Nanobody loops on a helical bacterial regulator: a walk through the mutations

Our target was a TetR family transcriptional regulator from Paenibacillus, a member of a large group of bacterial proteins that bind DNA and switch genes off or on. The binder was a nanobody, a single antibody domain that usually reaches its target through three loops, CDR1, CDR2 and CDR3. Residues were numbered straight along each chain, not by an antibody scheme.

Target sequence: MDRRVLKTRKAIMEAFVGLLDEKDFEQMTINDIADRANVNRGTIYLHYTDKYDLLDRCIETYLQQLVDSCMIDHYPTPMTAKDALLRTFLYLEEHASIYTTLLTKKGIPAFRSKLMTIMIQGVEEQMDACGVQGGMSKEITIQFLASAAVGLLEWWIMNAMPYSAEDMVDQLIALLELHLSLPALVVQG

Starting nanobody: QVQLVESVGGLVQPGDSLRLSCAASGPTSLIFNVAWFRQVPGKEREFVSHINYEGSTNYADSVEGRFTISRDSAKRTVYLQMNTLAPEDTAAYYCAASNLLPGFVTRPSDFGSWGQGTLVTVSS

In silico complex, binder last:
């Protein structure tokens, strides 16, 4: 029943993302979006209050899809940290154009900011589930791990993904294991 | 599914305050929206308050100014501070959680996880 509404929203969203790649958000108009989506201006306003509402919905839509990529809700099989990372990197590899635009385009700093917020929450939940409690500040550890993950994703995407998703995950796991060993290496060296 | 556990409610006098808590646990614990709903027997559940993952809040007109929703991320707990309680606030209070990202959600159908509910009675 709502299939036509979903199709229209998808068309508007795709047009908006395409325009974000082509021009600065501040210079974009509802008419630009309507023309690209092949709908009239009134149709846009049935779904969104203004272009800022559309941007917020766009950001949240693609953040939701990214979060969904690392979660398996359909089957009760336990998911390892490696499995979750691989699903996320494969998803980003498959949808590179959209996420490259959202992460790199001027005028969309909110995407990175919200991604960081979500990453911080995810790292904290993982640490609590694993029971990690060390001599290190929990807050500093969360910030370190979240920043490293987001920074690595940004670097990978900004450089046109110079390594496969599997290679990235293998390297990230190896770096995390080295990090856990770093105090011993520093003492010896 | 996220498991939600509300604090015990209570019987209070008009004008009193009461604080409810909703603690979240479970294997998938990324929660983007938490809301409180209330229900009087024989009526539909009514939206009370909402907080999203960025800390933005929303309130029903009937409680705005009297109720405050807040979050303690370290404890994975959301609180509802209810001040200046009146007999019309008597209801079963439910917390609900959603992992959907829009910033504000107010309909029960927007939430996939629900607490068992806790009774708050304000004597007349």
């Amino acid at each position: 029943m709502d299939r036509r509404v979903l199709k229209t929203r998808k068309a508007i969203m795709e047009a908006f993302v395409g325009l974000l790649d082509e021009k600065d958000f501040e210079q974009m108009t509802i008419n630009d979006i309507a023309d690209r989506a092949n709908v009239n201006r009134g149709t846009i306003y049935l779904h969104y209050t203004d272009k800022y509402d559309l941007l917020d919905r766009c950001i949240e839509t693609y953040l939701q899809q990214l979060v969904d990529s690392c979660m398996i809700d359909h089957y009760p099989t336990p998911m390892t940290a490696k499995d979750a990372l691989l699903r996320t990197f494969l998803y980003l590899e498959e949808h590179a154009s959209i996420y490259t635009t959202l992460l790199t385009k001027k005028g969309i700093p909110a995407f990175r900011s919200k991604l960081m917020t979500i990453m911080i929450q995810g790292v904290e939940e993982q640490m609590d589930a694993c029971g990690v409690q060390g001599g290190m500040s929990k807050e500093i550890t969360i910030q370190f791990l979240a920043s490293a993950a987001v920074g690595l994703l940004e670097w990978w995407i900004m450089n046109a993904m110079p390594y496969s998703a599997e290679d990235m995950v293998d390297q990230l796991i190896a770096l995390l294991e080295l990090h856990l060993s770093l105090p011993a290496l520093v003492v010896q060296g | 599914q996220v498991q939600l556990v509300e604090s015990v409610g209570g019987l209070v006098q008009p004008g009193d305050s009461l604080r409810l808590s909703c603690a979240a646990s479970g294997p998938t614990s990324l929660i983007f929206n938490v809301a409180w709903f209330r229900q009087v027997p024989g009526k539909e559940r009514e939206f009370v308050s909402h907080i999203n993952y960025e800390g933005s809040t929303n309130y029903a007109d009937s409680v705005e100014g009297r109720f405050t929703i807040s979050r303690d991320s370290a404890k994975r707990t959301v609180y509802l501070q209810m001040n200046t309680l009146a007999p019309e606030d008597t209801a079963a209070y439910y917390c609900a959680a959603s992992n959907l990202l829009p910033g504000f959600v107010t309909r029960p159908s927007d939430f996939g996880s629900w607490g068992q509910g806790t009774l708050v009675t304000v004597s007349s």

The site lay mostly on helices of the target. It offered greasy side chains (L63, V67, M71, I118), polar ones (Q64, T117, Q121), and a good deal of charge: acidic E60, E124, E125 and D128, with basic R57 and K114 among them. A binder there had to satisfy grease and charge side by side.

A structure prediction model produced every binding outcome in this talk, and the structures too; nothing was measured, so real binding remains unknown. Each variant was built from the working design, meaning the best one so far, and compared with it.

1. The first variant carried one mutation in CDR1, S to N at position 29. It was more likely to bind, by the model, and became the working design. The starting nanobody had no placement the model trusted, so we couldn't say what S29 had been doing. In the variant, N29 made only light contact with the target's E125. A small polar side chain is reasonable company for an acid, but so slight a contact didn't explain the gain.

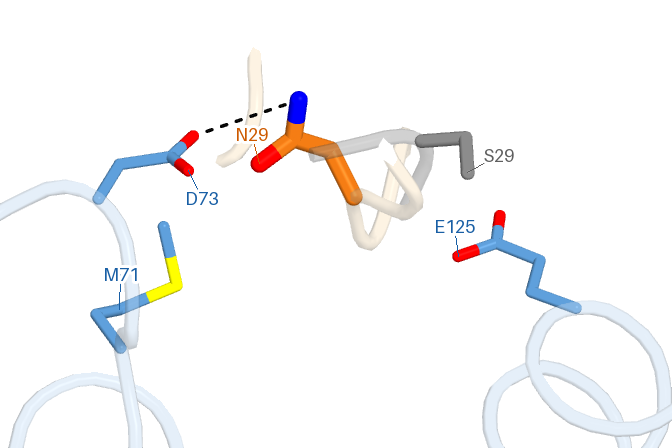
S29N in close-up, with the old side chain in gray, the new one in orange, and the target's M71, D73 and E125 in blue. Each close-up shows one of several predicted models, with close polar atoms joined by dashes; the text counts only contacts that most of the models share.

2. Next came two mutations together: Y to W at position 53 in CDR2, and N to L at position 99 in CDR3. The model rated this variant far less likely to bind, so the working design stayed. There, Y53 had rested against the target's T117 and I118, while the backbone of N99 hydrogen-bonded to Q64. The variant had no trustworthy placement, so its new contacts were unknown. Tryptophan's larger ring may have crowded the Y53 spot, but the pair couldn't be separated.

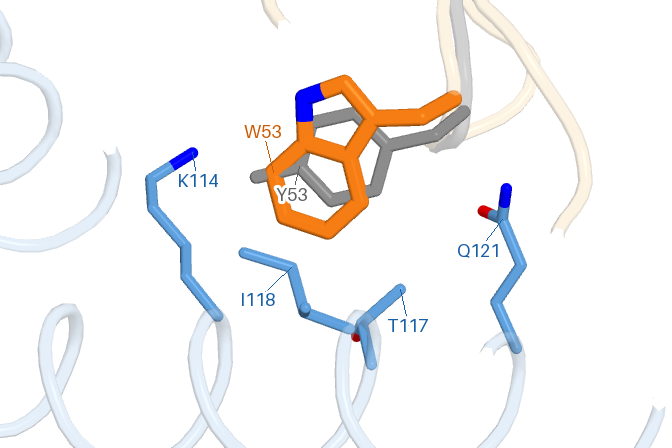
Y53W, laid onto the earlier design's pose, near the target's K114, T117, I118 and Q121.

3. Then N to F at position 29 in CDR1 was combined with D to E at position 110 in CDR3. By the model, this variant was less likely to bind, and it was set aside. N29 had lightly touched E125; D110 had held no lasting contact with the target. Neither new residue could be placed reliably. Phenylalanine is large and greasy, perhaps a poor match for an acidic neighbor, though D110E may have contributed.

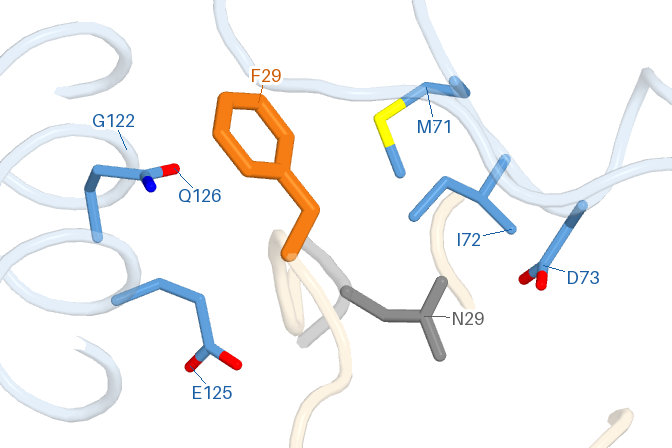
N29F, with the target's M71, I72, D73, G122, E125 and Q126.

4. The following variant changed P to N at position 27, also in CDR1. The model saw it as about equally likely to bind, and the working design was kept. P27 had no steady partner on the target, whereas N27 brushed against E125. Asparagine can hydrogen-bond through its side chain and proline can't, but a glancing contact was apparently worth little by itself.

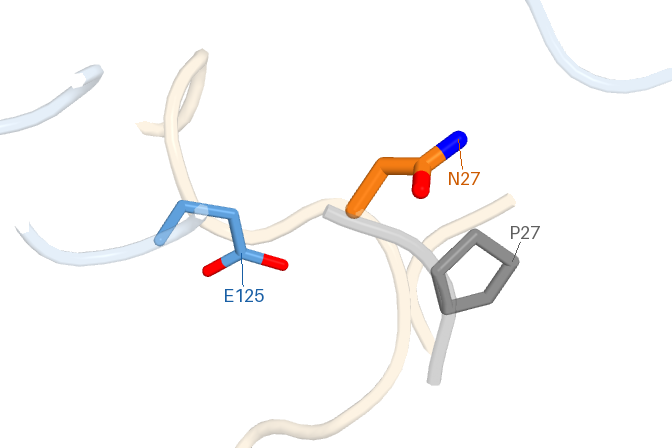
P27N, beside the target's E125.

5. Two neighbors in CDR2 changed at once: Y to R at position 53 and E to G at position 54. This variant was far less likely to bind, by the model, and wasn't carried forward. Y53 had been lying against T117 and I118. E54 had formed a salt bridge with the target's K114, despite sitting near the like-charged E60. Glycine has no charge to offer K114, which may have hurt, but arginine's share of the loss stayed unknown.

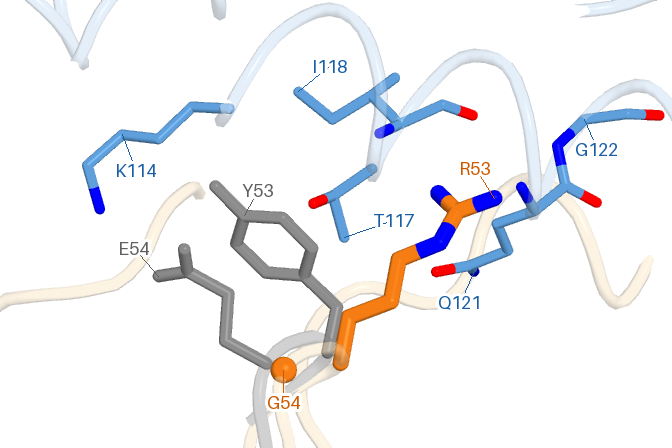
Y53R and E54G, laid onto the earlier design's pose, with the target's K114, T117, I118, Q121 and G122.

6. Position 53 came up again, Y to F, alongside N to Q at position 99. Far less likely to bind was the model's verdict, and the working design held. Phenylalanine keeps tyrosine's ring and loses only its hydroxyl, so a missing ring couldn't be the reason. Q99 replaced the residue whose backbone had bonded to Q64. With no reliable placement for either newcomer, the contacts didn't explain the size of the drop.

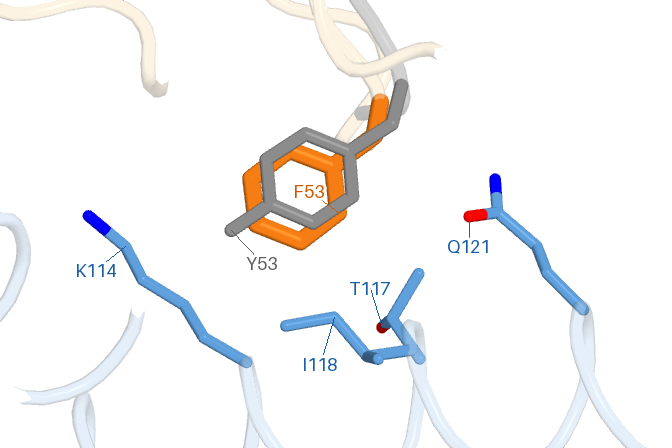
Y53F, with the target's K114, T117, I118 and Q121.

7. This variant paired N to D at position 29 in CDR1 with F to H at position 104 in CDR3. The model made it far less likely to bind, so it went no further. N29 had touched E125 lightly, and F104 had leaned on E60, T61 and Q64. Placing an aspartate near E125 puts two negative charges close together, a plausible source of trouble. Swapping phenylalanine for the more polar histidine may have cost something too.

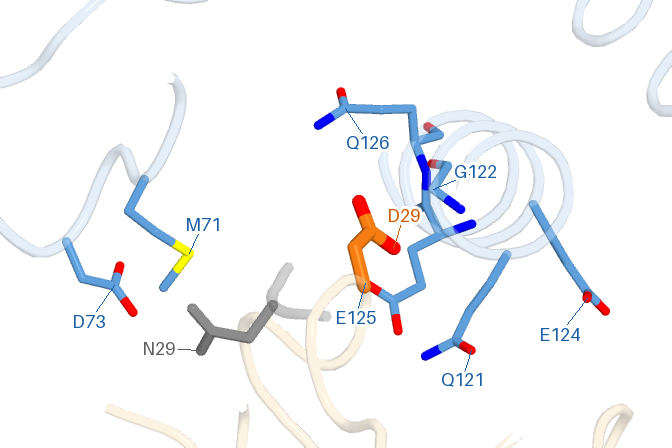
N29D, laid onto the earlier design's pose, near the target's M71, D73, Q121, G122, E124, E125 and Q126.

8. A single mutation followed in CDR1, I to H at position 31. It left the variant far less likely to bind, by the model, and the working design didn't change. I31's backbone had hydrogen-bonded to the target's Q121, and after the mutation no dependable placement remained. Every residue here has a backbone, so the side chain must have mattered in some way. Our inference was that a greasy side chain suited this spot better than a polar ring.

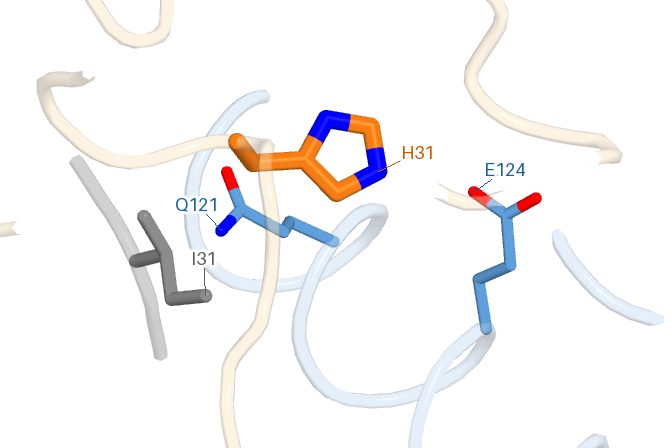
I31H, laid onto the earlier design's pose, with the target's Q121 and E124.

9. P to N at position 27 returned, now joined by P to S at position 102 in CDR3. This variant was far more likely to bind, by the model, and replaced the working design. N27 again grazed E125, and S102 touched E60 as lightly as P102 had. Nearby, L101 left E60 and settled against I118, a better match for a greasy leucine, while G103 and F104 also gave up contacts with E60. Since P27N alone had changed little, P102S seemed to matter, by itself or in combination.

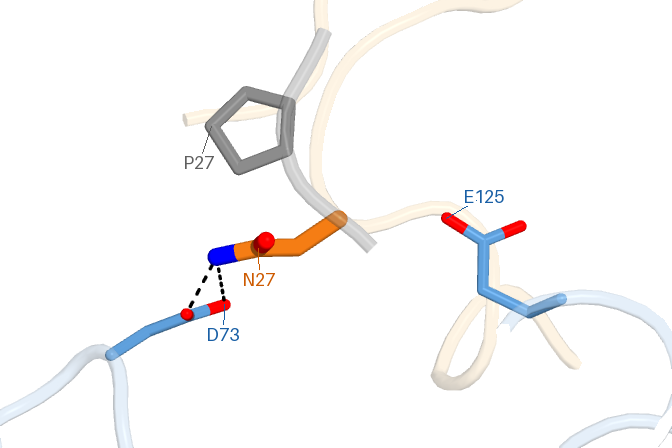
P27N, with the target's D73 and E125.

10. Position 31 was revisited with I to V. About as likely to bind as before, said the model, and the working design stayed in place. V31 kept the backbone hydrogen bond to Q121, and its neighbor F32 gained contact with that same glutamine. Valine is a slightly smaller greasy residue of similar shape, which probably explains why so little changed.

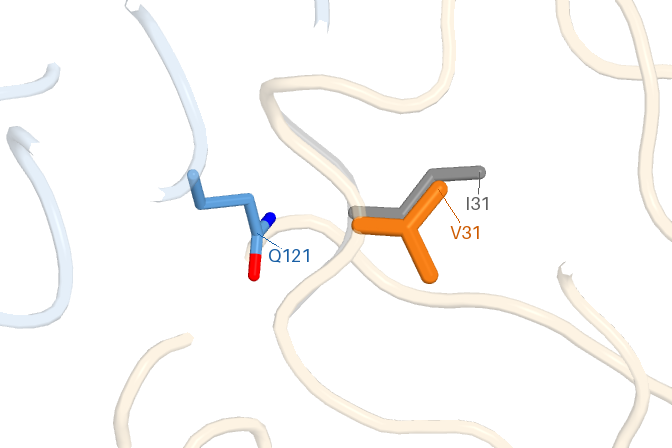
I31V, beside the target's Q121.

11. Two mutations came next: N to S at position 29, restoring the starting residue, and G to N at position 103 in CDR3. The variant was more likely to bind, by the model, and became the working design. S29 kept what N29 had in this context, a backbone hydrogen bond to Q121 and contact with E125. N103 touched E60 only slightly, as G103 had. F32 now also met Q121, but these small differences didn't settle which mutation helped.

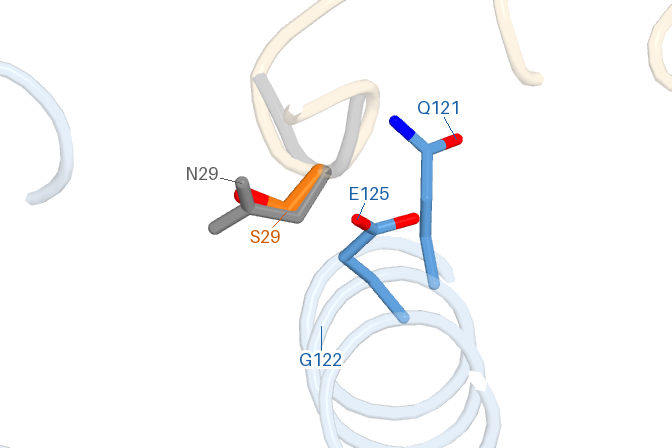
N29S, with the target's Q121, G122 and E125.

12. One mutation in CDR3, N to K at position 99, was tried alone. The model called it roughly as likely to bind, so nothing was carried forward. K99 kept the backbone hydrogen bond to Q64. It gave up N99's contact with M71 and formed a salt bridge with the target's D68. Perhaps the new pairing of opposite charges made up for the lost contact.

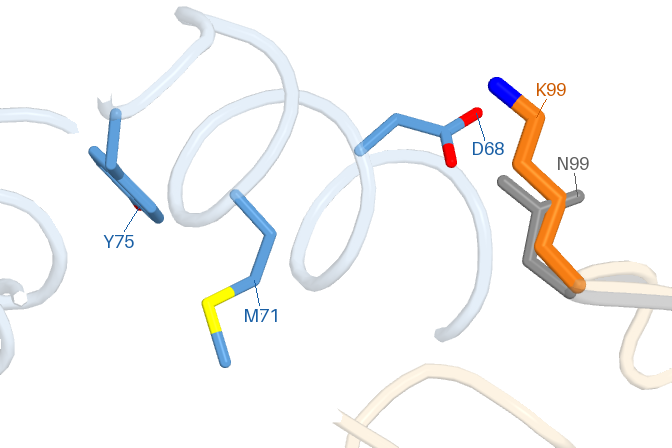
N99K, with the target's D68, M71 and Y75.

13. Here S to W at position 29 was combined with S to V at position 102. The result was less likely to bind, by the model, and the working design stood. W29 kept its partners Q121 and E125 and added C70; V102 pressed more firmly on E60, and L101 reached V67. Against that, F104 lost its contact with R57. More contact wasn't better here, perhaps because greasy valine gained little from a charged glutamate.

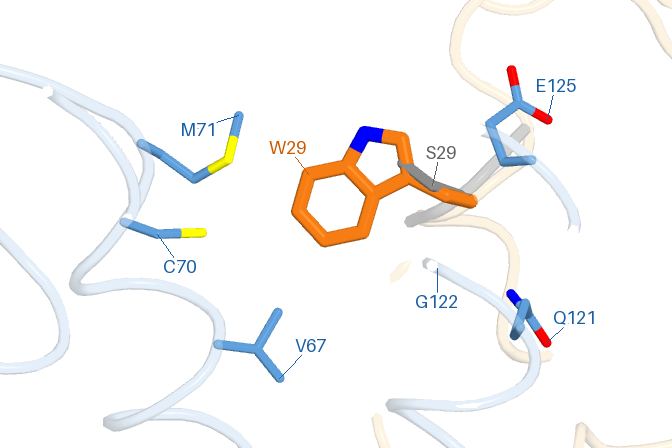
S29W, with the target's V67, C70, M71, Q121, G122 and E125.

14. Position 27 changed once more, N to Q. The variant came out about level in its predicted likelihood of binding, and wasn't adopted. Q27 touched I72 as well as E125. Around it, S29 picked up hydrogen bonds to E125, while F32 lost Q121 and R76 lost its salt bridge with E125. Glutamine is asparagine with one more carbon, so a near-even trade is unsurprising.

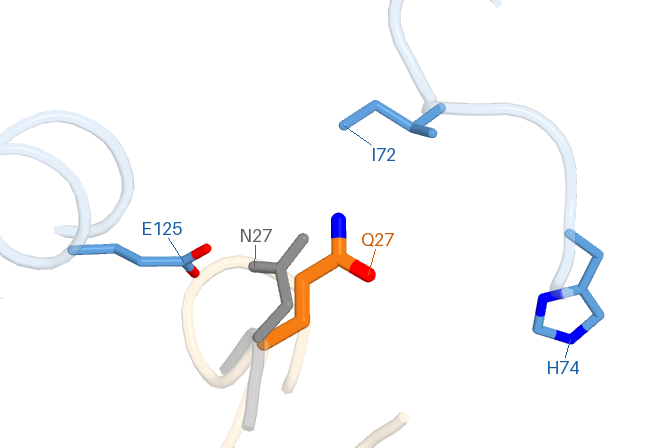
N27Q, with the target's I72, H74 and E125.

15. The last variant joined G to D at position 26 in CDR1 with N to V at position 99 in CDR3. It was far less likely to bind, by the model, and the working design remained. G26 had sat lightly by E125, and N99 had bonded to Q64 through its backbone while touching M71. No dependable placement survived. An aspartate near E125 again sets like charges together, a possible cause, but N99V could equally have been at fault.

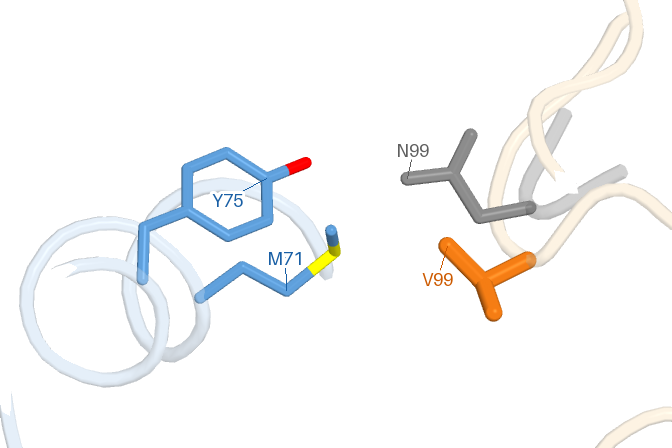
N99V, laid onto the earlier design's pose, with the target's M71 and Y75.

The best design overall was therefore the variant from paragraph 11. It differed from the starting nanobody by P27N, P102S and G103N, with S29 back in place. The model held it far more likely to bind than the start, with moderate confidence in its interface.

Final nanobody: QVQLVESVGGLVQPGDSLRLSCAASGNTSLIFNVAWFRQVPGKEREFVSHINYEGSTNYADSVEGRFTISRDSAKRTVYLQMNTLAPEDTAAYYCAASNLLSNFVTRPSDFGSWGQGTLVTVSS

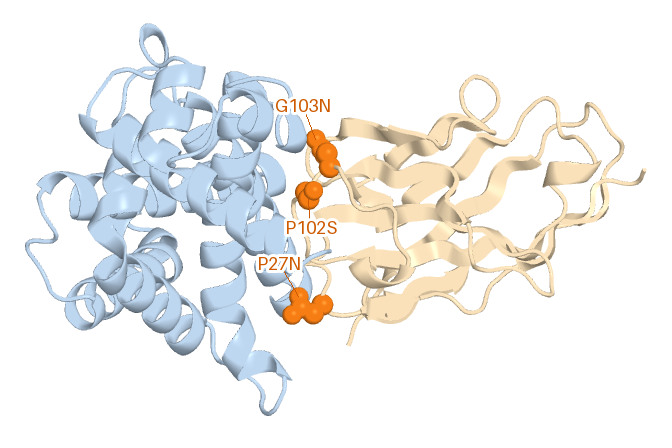
The whole final complex, with the target in pale blue, the binder in pale orange, and the side chains that differ from the start as orange spheres.

So what did this target want from a binder, as far as the predictions go? They favored a greasy core: L30, F32 and L101 on the nanobody, set against L63, V67, M71 and I118 on the target. Those three binder positions were never mutated, so their importance is inferred from contacts alone. Position 31 gave the cleanest lesson, because its mutations were made singly: isoleucine or valine served, and histidine didn't.

In CDR2, the predictions favored tyrosine at 53, against T117 and I118. Tryptophan, phenylalanine and arginine all did far worse, though each arrived with a second mutation. E54 offered a negative charge to K114 and is worth keeping, with the same caution about its only test.

Around E125, small polar residues looked best. Serine or asparagine suited position 29, while phenylalanine, tryptophan and aspartate fared worse in paired variants. Position 27 was forgiving. New acids near E125 are best avoided, while the positive charge of R76, which met E125 and D128, looks worth keeping.

In CDR3, asparagine or lysine worked at 99; leucine, glutamine and valine came only in failing pairs. Serine at 102 and asparagine at 103 belonged to improved designs, but neither was tested alone. Phenylalanine at 104, near R57, is the safer choice over histidine. Above all, the predictions favored matching grease to grease and charge to opposite charge over simply adding bulk.